Researcher: The site centres on a phenylalanine in a strand of the Smr domain of endonuclease MutS2 from Lacticaseibacillus casei. The binder is an 81-residue helical miniprotein.

Target sequence: LDLRGERYDQAMADLDQYIDAALLAGYPSVTIIHGLGTGAIRNGVTQYLKRNRQVKTYGFAPQNAGGSGATIVNFK

Starting binder: SVNMKDVLEFSMEEKREVVRRVAASEGIELTEEQIQIGAQMLDMSSVPGEVKSAIAQLKQQAKNMPEYAPLIYAIIRRYAQ

Predicted structure:
């Protein structure tokens, strides 16, 4: 899911819808591209994932796959 | 004294302060963006109170982003006994 260039509120709505769809489809893992920017979307993504009970772990991607501009999410 | 369990429960602002202090102690120069990223790596554990699991996640972050490895291992060394 690529959230770059979106307004914060739209990005958070798109994130929520995407995570719901991924869980319903049975995906074990997804990647969220949020970019570097001001860090507002990155911070919002991190807070969403922290409070989602279906998330097992999450962390920044390997440097060659986006680094701190992308987050890898593993589901329970 | 402050240990890794305490650090993992800190607010984001307090985590940023940990990053700043460890970096200064180690002579590592960080931008404000890098300080924020380091603080977010400290926040990226979904298992409350499990220091061992959090250390493993931090080591994975150091592997994913080697430029942060000196900072990450300095934090582990200072706070994880």
């Amino acid at each position: 899911l690529d959230l770059r260039g979106e307004r914060y509120d739209q990005a958070m709505a798109d994130l929520d819808q995407y995570i719901d769809a991924a869980l319903l489809a049975g995906y074990p893992s997804v990647t969220i591209i949020h970019g570097l920017g001001t860090g507002a979307i990155r911070n919002g993504v991190t807070q969403y994932l922290k409070r989602n009970r279906q998330v097992k772990t999450y962390g920044f991607a390997p440097q060659n796959a986006g680094g701190s501009g992308a987050t890898i999410v593993n589901f329970k | 004294s402050v240990n890794m369990k305490d650090v993992l429960e800190f607010s984001m602002e307090e985590k940023r302060e940990v990053v700043r202090r460890v970096a200064a102690s180690e002579g590592i120069e960080l931008t404000e963006e890098q300080i924020q990223i380091g603080a977010q790596m400290l926040d990226m554990s979904s298992v409350p109170g499990e220091v061992k699991s959090a250390i493993a996640q931090l080591k994975q972050q150091a592997k994913n982003m080697p430029e942060y490895a000196p900072l990450i291992y300095a934090i582990i060394r200072r706070y994880a006994q």

How do they meet?

Modeller: Every structure and binding outcome here is computed, not measured. That phenylalanine, target F60, is surrounded by binder I37, Q40, M41 and M44 from helix 3, Q61 from helix 4, and M65 from the following loop. Helix 4 also hydrogen-bonds to the strand's backbone, while a neighbouring target helix presents the positive R42 and K50. This design is our first template, the best so far against which each variant is compared.

Researcher: What does D43→N/S46→F do in helix 3?

Modeller: It is predicted to weaken binding. Binder D43 forms a salt bridge with target K50, while S46 has no steady contact. The variant cannot be placed reliably, so either the lost charge or the added bulk could be responsible.

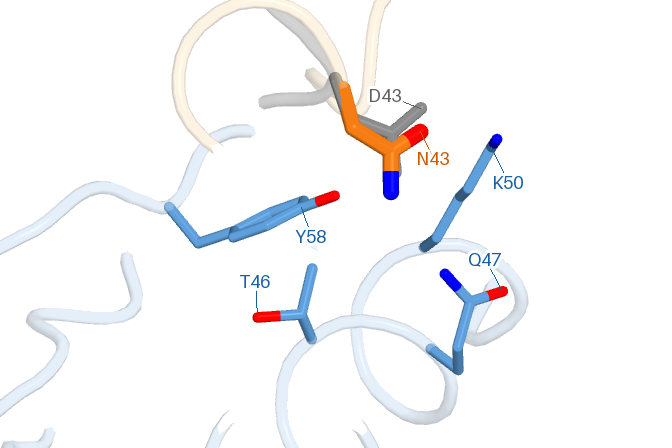
D43→N laid onto the template's pose, with the old side chain gray, the new one orange, and target T46, Q47, K50 and Y58 blue. Dashes in these pictures mark polar contacts in a single prediction; the text counts only contacts that most of the models share.

Researcher: And M65→N, in the loop?

Modeller: Predicted affinity is about the same, so the template stays. Methionine lies against target F60, G67 and S68. The asparagine variant's position is uncertain, leaving the result unexplained.

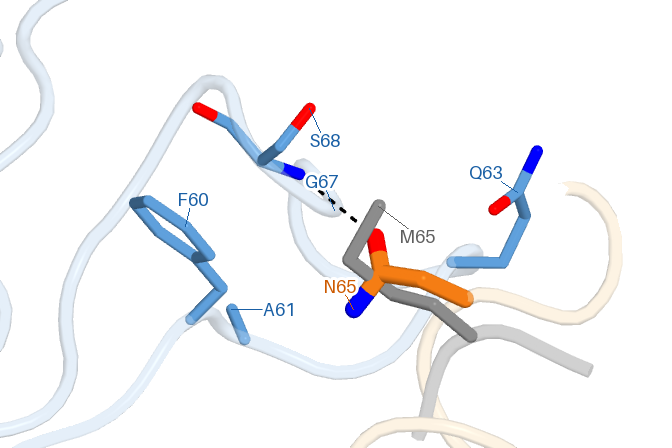
M65→N near target F60, G67 and S68.

Researcher: How about M44→F?

Modeller: It is predicted to bind worse. Binder M44 stretches across target Y58, G59 and F60. A rigid ring may fit that surface less easily than a flexible chain, but there is no trustworthy pose to confirm it.

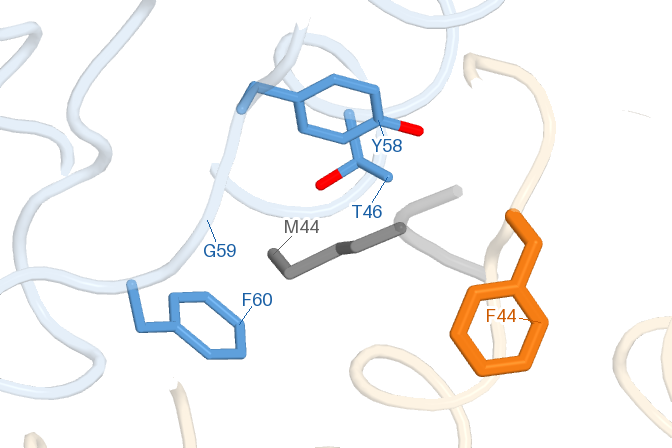
M44→F laid onto the template's pose, beside target T46, Y58, G59 and F60.

Researcher: What happens with Q40→E?

Modeller: Predicted affinity is far higher, and this becomes the template. Glutamine hydrogen-bonds to target R42 and N43. Glutamate keeps its packing against R42 and F60 and trades those bonds for a salt bridge with R42, a likely source of the gain. Elsewhere, binder K15 no longer sits near the like-charged target K50, and binder D43 loses its packing against that lysine but keeps the salt bridge.

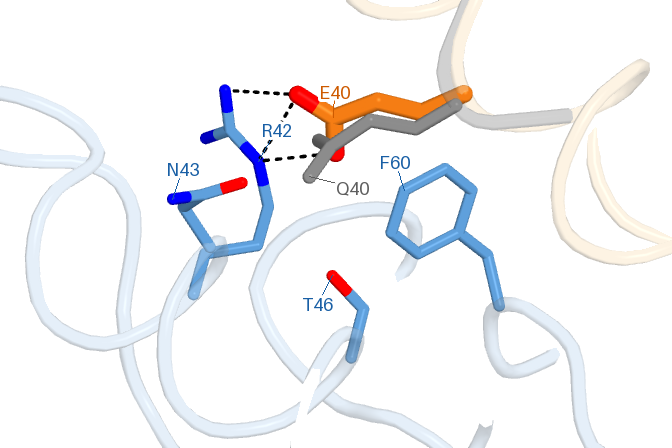
Q40→E among target R42, N43, T46 and F60.

Researcher: And Q57→H, in helix 4?

Modeller: That is predicted to strengthen binding, and it is carried forward. In the current template, binder Q57 only grazes target T57 and Y58, having lost the hydrogen bond it makes in the starting design. Histidine restores that bond to the Y58 backbone, perhaps because its less flexible side chain holds a donor in place.

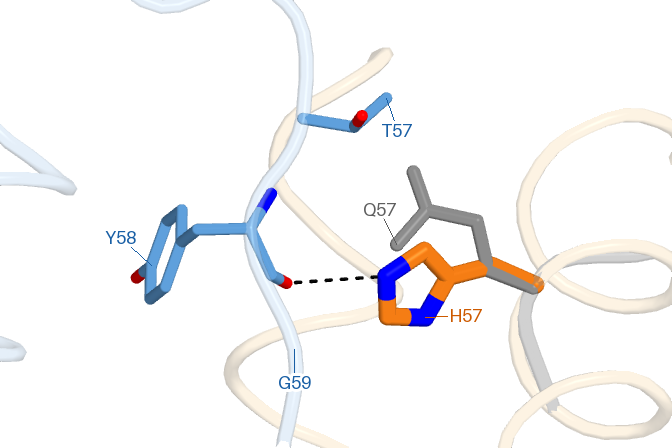
Q57→H alongside target T57, Y58 and G59.

Researcher: What about M44→Y?

Modeller: The variant is predicted to bind far worse. Methionine now covers target T46, Y58, G59 and F60, whereas tyrosine merely brushes Y58. Binder V47 loses its hold on Y58 too. As with phenylalanine, the ring seems poorly shaped for this spot.

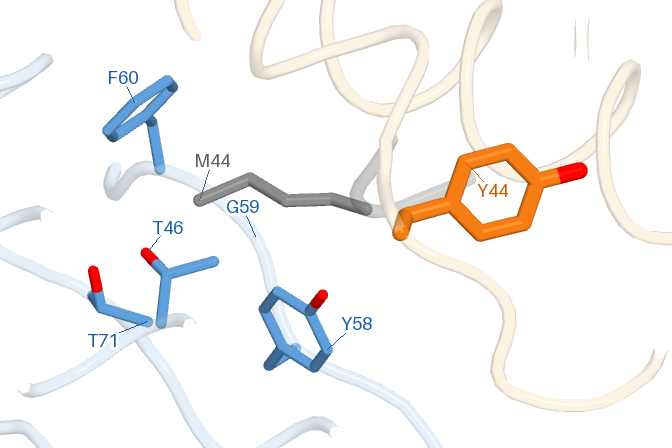
M44→Y with target T46, Y58, G59, F60 and T71.

Researcher: How does I37→V/D43→E fare?

Modeller: Predicted affinity is lower. Valine, one carbon shorter than isoleucine, keeps target F60 and S68 but no longer reaches R42. Glutamate preserves the salt bridge to target K50. The lost packing is a plausible cause, though neither replacement is isolated.

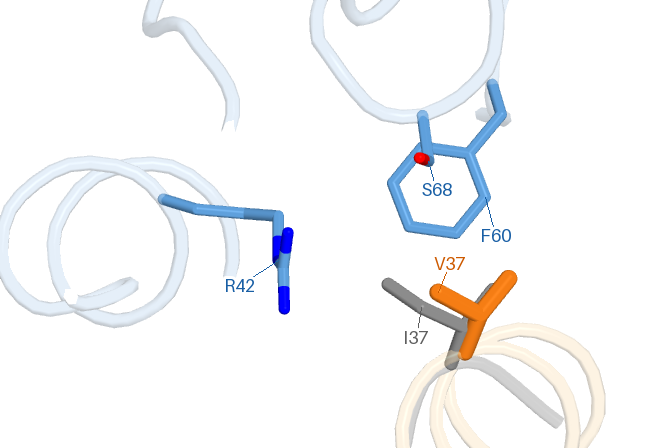
I37→V near target R42, F60 and S68.

Researcher: What does M65→N do on this template?

Modeller: Here it is predicted to weaken binding. Asparagine hydrogen-bonds to the backbone of target S68 but gives up methionine's packing against F60, G67 and S68. That trade appears unfavourable in this better-seated complex, although the same replacement makes no clear difference in the starting design.

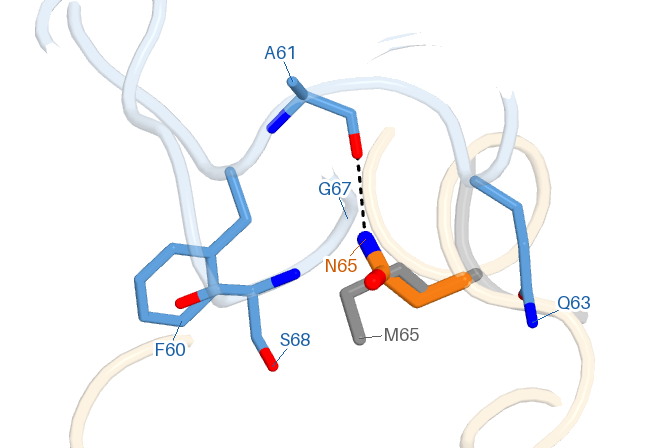
M65→N beside target F60, G67 and S68.

Researcher: And M44→P?

Modeller: Predicted affinity is far lower, and no dependable pose emerges. Proline cannot span target T46 and the strand as methionine does. It also lacks the backbone NH needed for helical hydrogen bonding, so it may distort helix 3.

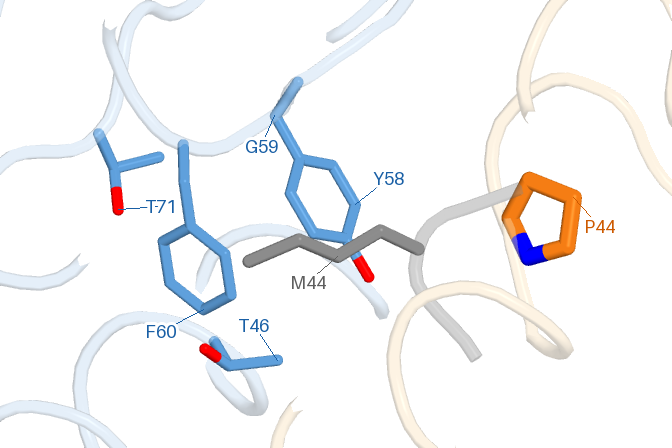
M44→P with target T46, Y58, G59, F60 and T71.

Researcher: What comes of V47→T?

Modeller: It is predicted to bind worse. Binder V47 rests against target Y58, while threonine loses that contact and only skims K56. The two are similar in shape, so swapping a methyl for a hydroxyl probably leaves a poorer partner for the aromatic ring.

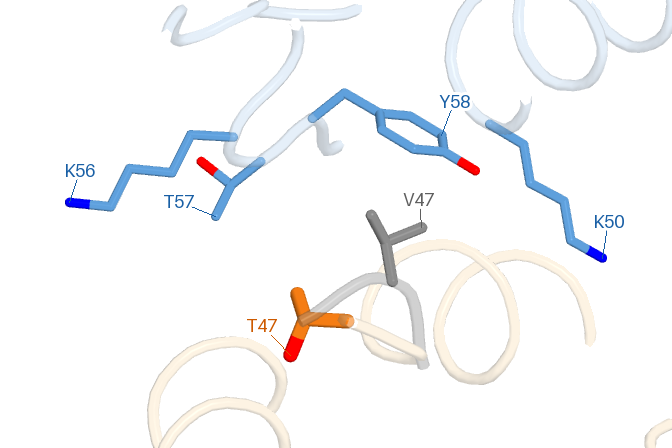
V47→T near target K50, K56, T57 and Y58.

Researcher: And D43→N/N64→D?

Modeller: Together they are predicted to weaken binding greatly. At binder position 43, the salt bridge to target K50 gives way to a neutral hydrogen bond and packing. At 64, aspartate retains target P62 and the backbone bond to Q63, but loses A61 and the hydrogen bond to the F60 backbone. Unlike asparagine, its charged side chain cannot donate to a carbonyl. Either loss could matter.

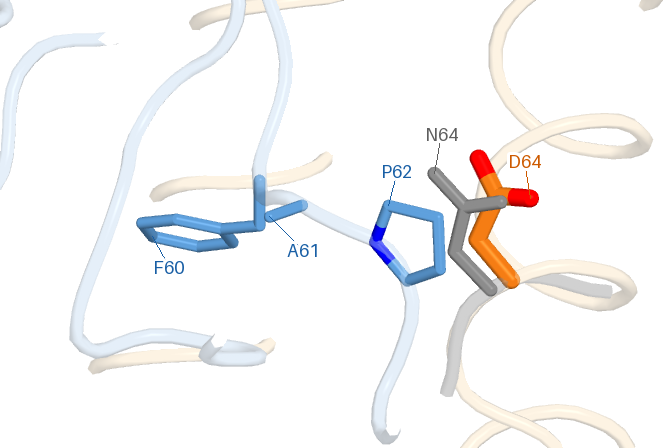
N64→D beside target F60, A61 and P62.

Researcher: What about Q61→M?

Modeller: Predicted affinity is essentially unchanged, and the template keeps glutamine. Both residues lie against target G59 and F60, but methionine cannot make the hydrogen bond to the F60 backbone. Either that bond adds little or a more hydrophobic contact compensates.

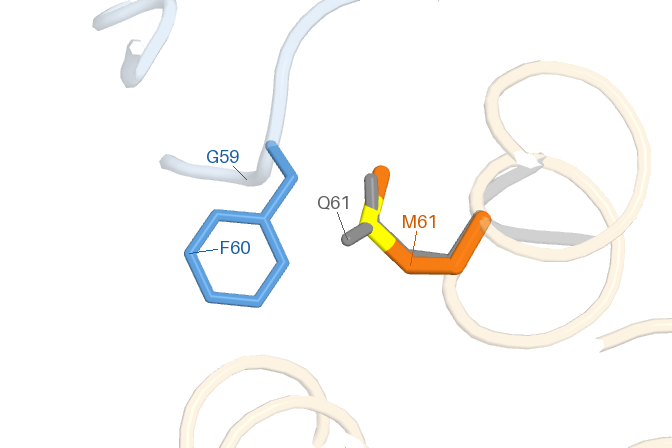
Q61→M against target G59 and F60.

Researcher: And M65→A?

Modeller: This one is predicted to bind far worse. Alanine makes no lasting contact where methionine reaches target F60, G67 and S68, and binder Q61 also comes away from F60. The long side chain seems to support its neighbour's packing as well as supplying its own.

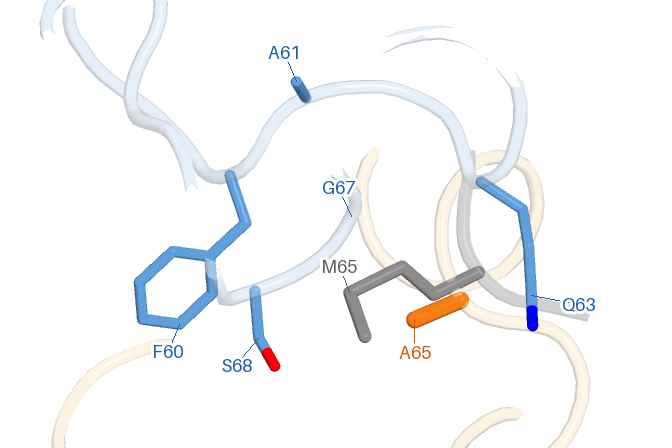
M65→A near target F60, G67 and S68.

Researcher: What is the result of I37→V/S46→L?

Modeller: Predicted affinity is much lower. Valine again loses target R42. Leucine touches target K50, V55 and Y58, where serine has no steady partner, but binder V47 loses Y58. Leucine may be displacing its neighbour, so new contacts need not be a net gain. The two replacements' shares cannot be separated.

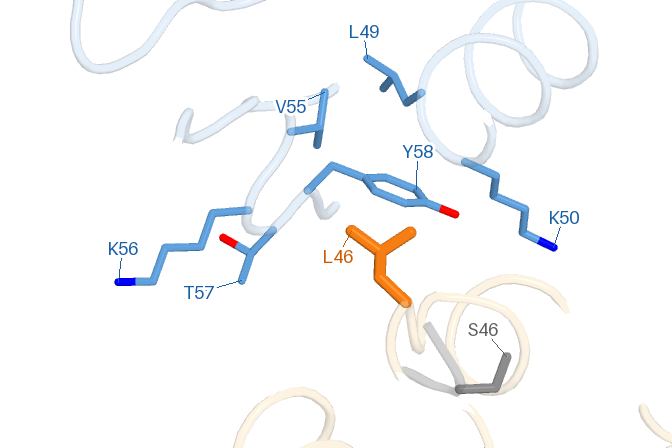
S46→L, with the old binder laid onto the new pose, near target K50, V55 and Y58.

Researcher: How about E40→I?

Modeller: It is predicted to bind about as well, and glutamate stays. Isoleucine gives up the salt bridge to target R42 but nestles against R42 and F60. Arginine offers a hydrocarbon stem as well as a charged tip, so nonpolar contact may substitute for charge pairing.

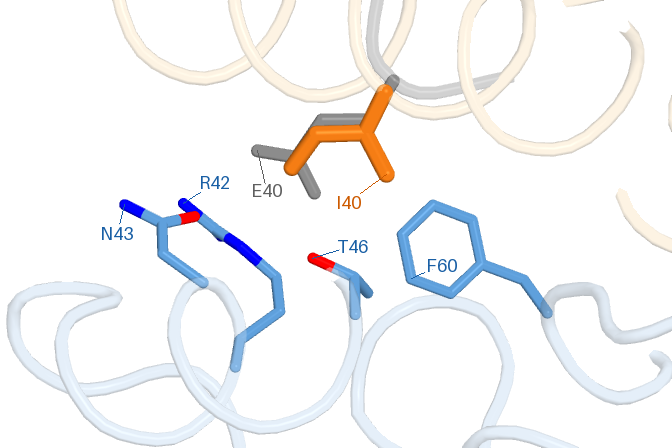
E40→I among target R42, N43, T46 and F60.

Researcher: And I37→V/E40→A?

Modeller: The pair is predicted to weaken binding sharply. Binder I37 and E40 both engage target R42 and F60. Shortening both, and removing the charge, probably leaves that patch poorly covered, although the variant's pose is too uncertain to show it.

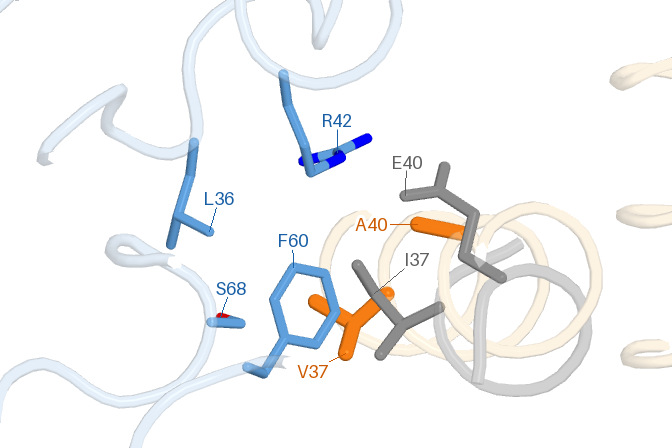
I37→V/E40→A near target L36, R42, F60 and S68.

Researcher: What does E13→A/V47→H do?

Modeller: Predicted affinity is higher, and both replacements enter the template. Binder position 13, in helix 2, has no steady target contact either way. Histidine at 47 keeps valine's contact with target Y58, adds K50, and hydrogen-bonds to the V55 backbone. That makes it the likelier contributor, though an indirect effect of alanine remains possible.

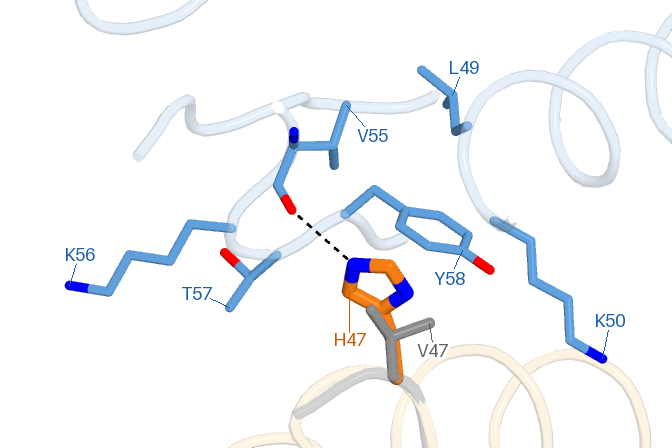
V47→H near target K50, V55 and Y58.

Researcher: And E67→D, in helix 5?

Modeller: Predicted binding holds about level, so the template is unchanged. Binder E67 hydrogen-bonds to target Q63 in the starting design but now only grazes it. The shorter aspartate has no steady contact, and apparently little is lost.

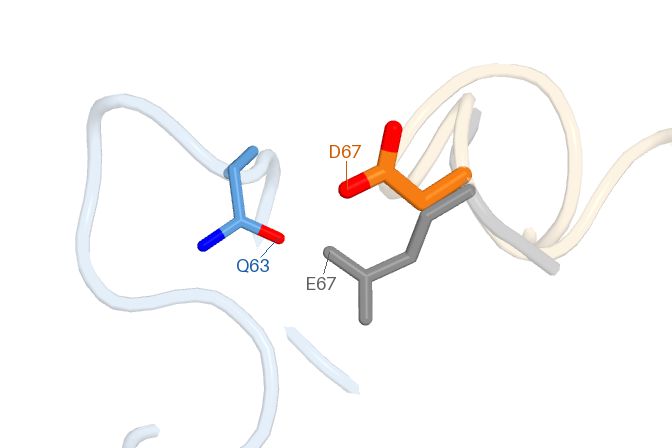
E67→D near target Q63.

Researcher: What about E67→S?

Modeller: Predicted affinity is again similar, and glutamate stays. Serine drops the charge along with the faint contact to target Q63, suggesting that neither matters much here.

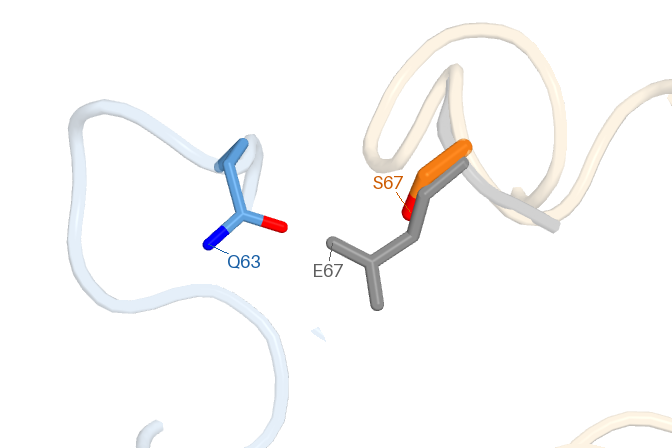
E67→S near target Q63.

Researcher: Which design is best overall?

Modeller: The one carrying E13→A/Q40→E/V47→H/Q57→H. It is predicted to bind far better than the start, with a confidently modelled interface.

Final binder: SVNMKDVLEFSMAEKREVVRRVAASEGIELTEEQIQIGAEMLDMSSHPGEVKSAIAHLKQQAKNMPEYAPLIYAIIRRYAQ

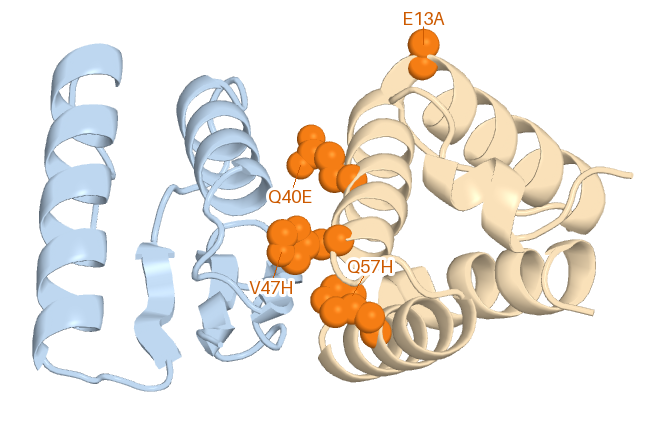
The whole final complex, target pale blue and binder pale orange, with side chains that differ from the start as orange spheres.

Researcher: So what does this target want from a binder?

Modeller: The predictions favor close, largely nonpolar cover around target F60, supplied by binder I37, M41, M44 and M65. Flexible methionine suits 44 and 65. Isoleucine is the safer choice at 37, although valine appears only in paired replacements, and M41 is never varied.

Beside that core, they favor glutamate or isoleucine at binder position 40, facing target R42, and probably an acid at 43, facing K50. They also favor side chains that hydrogen-bond to the target's backbone: binder H57 to Y58 and, with less direct evidence, H47 to V55 and N64 to F60. Binder position 61 accepts glutamine or methionine, and 67 tolerates shorter polar residues.

The replacements to avoid are aromatic rings or proline at 44, alanine or asparagine at 65, and threonine at 47. Bulky residues at 46, aspartate at 64, and shrinking 37 and 40 together also look unfavourable for predicted binding, though that evidence comes only from paired replacements.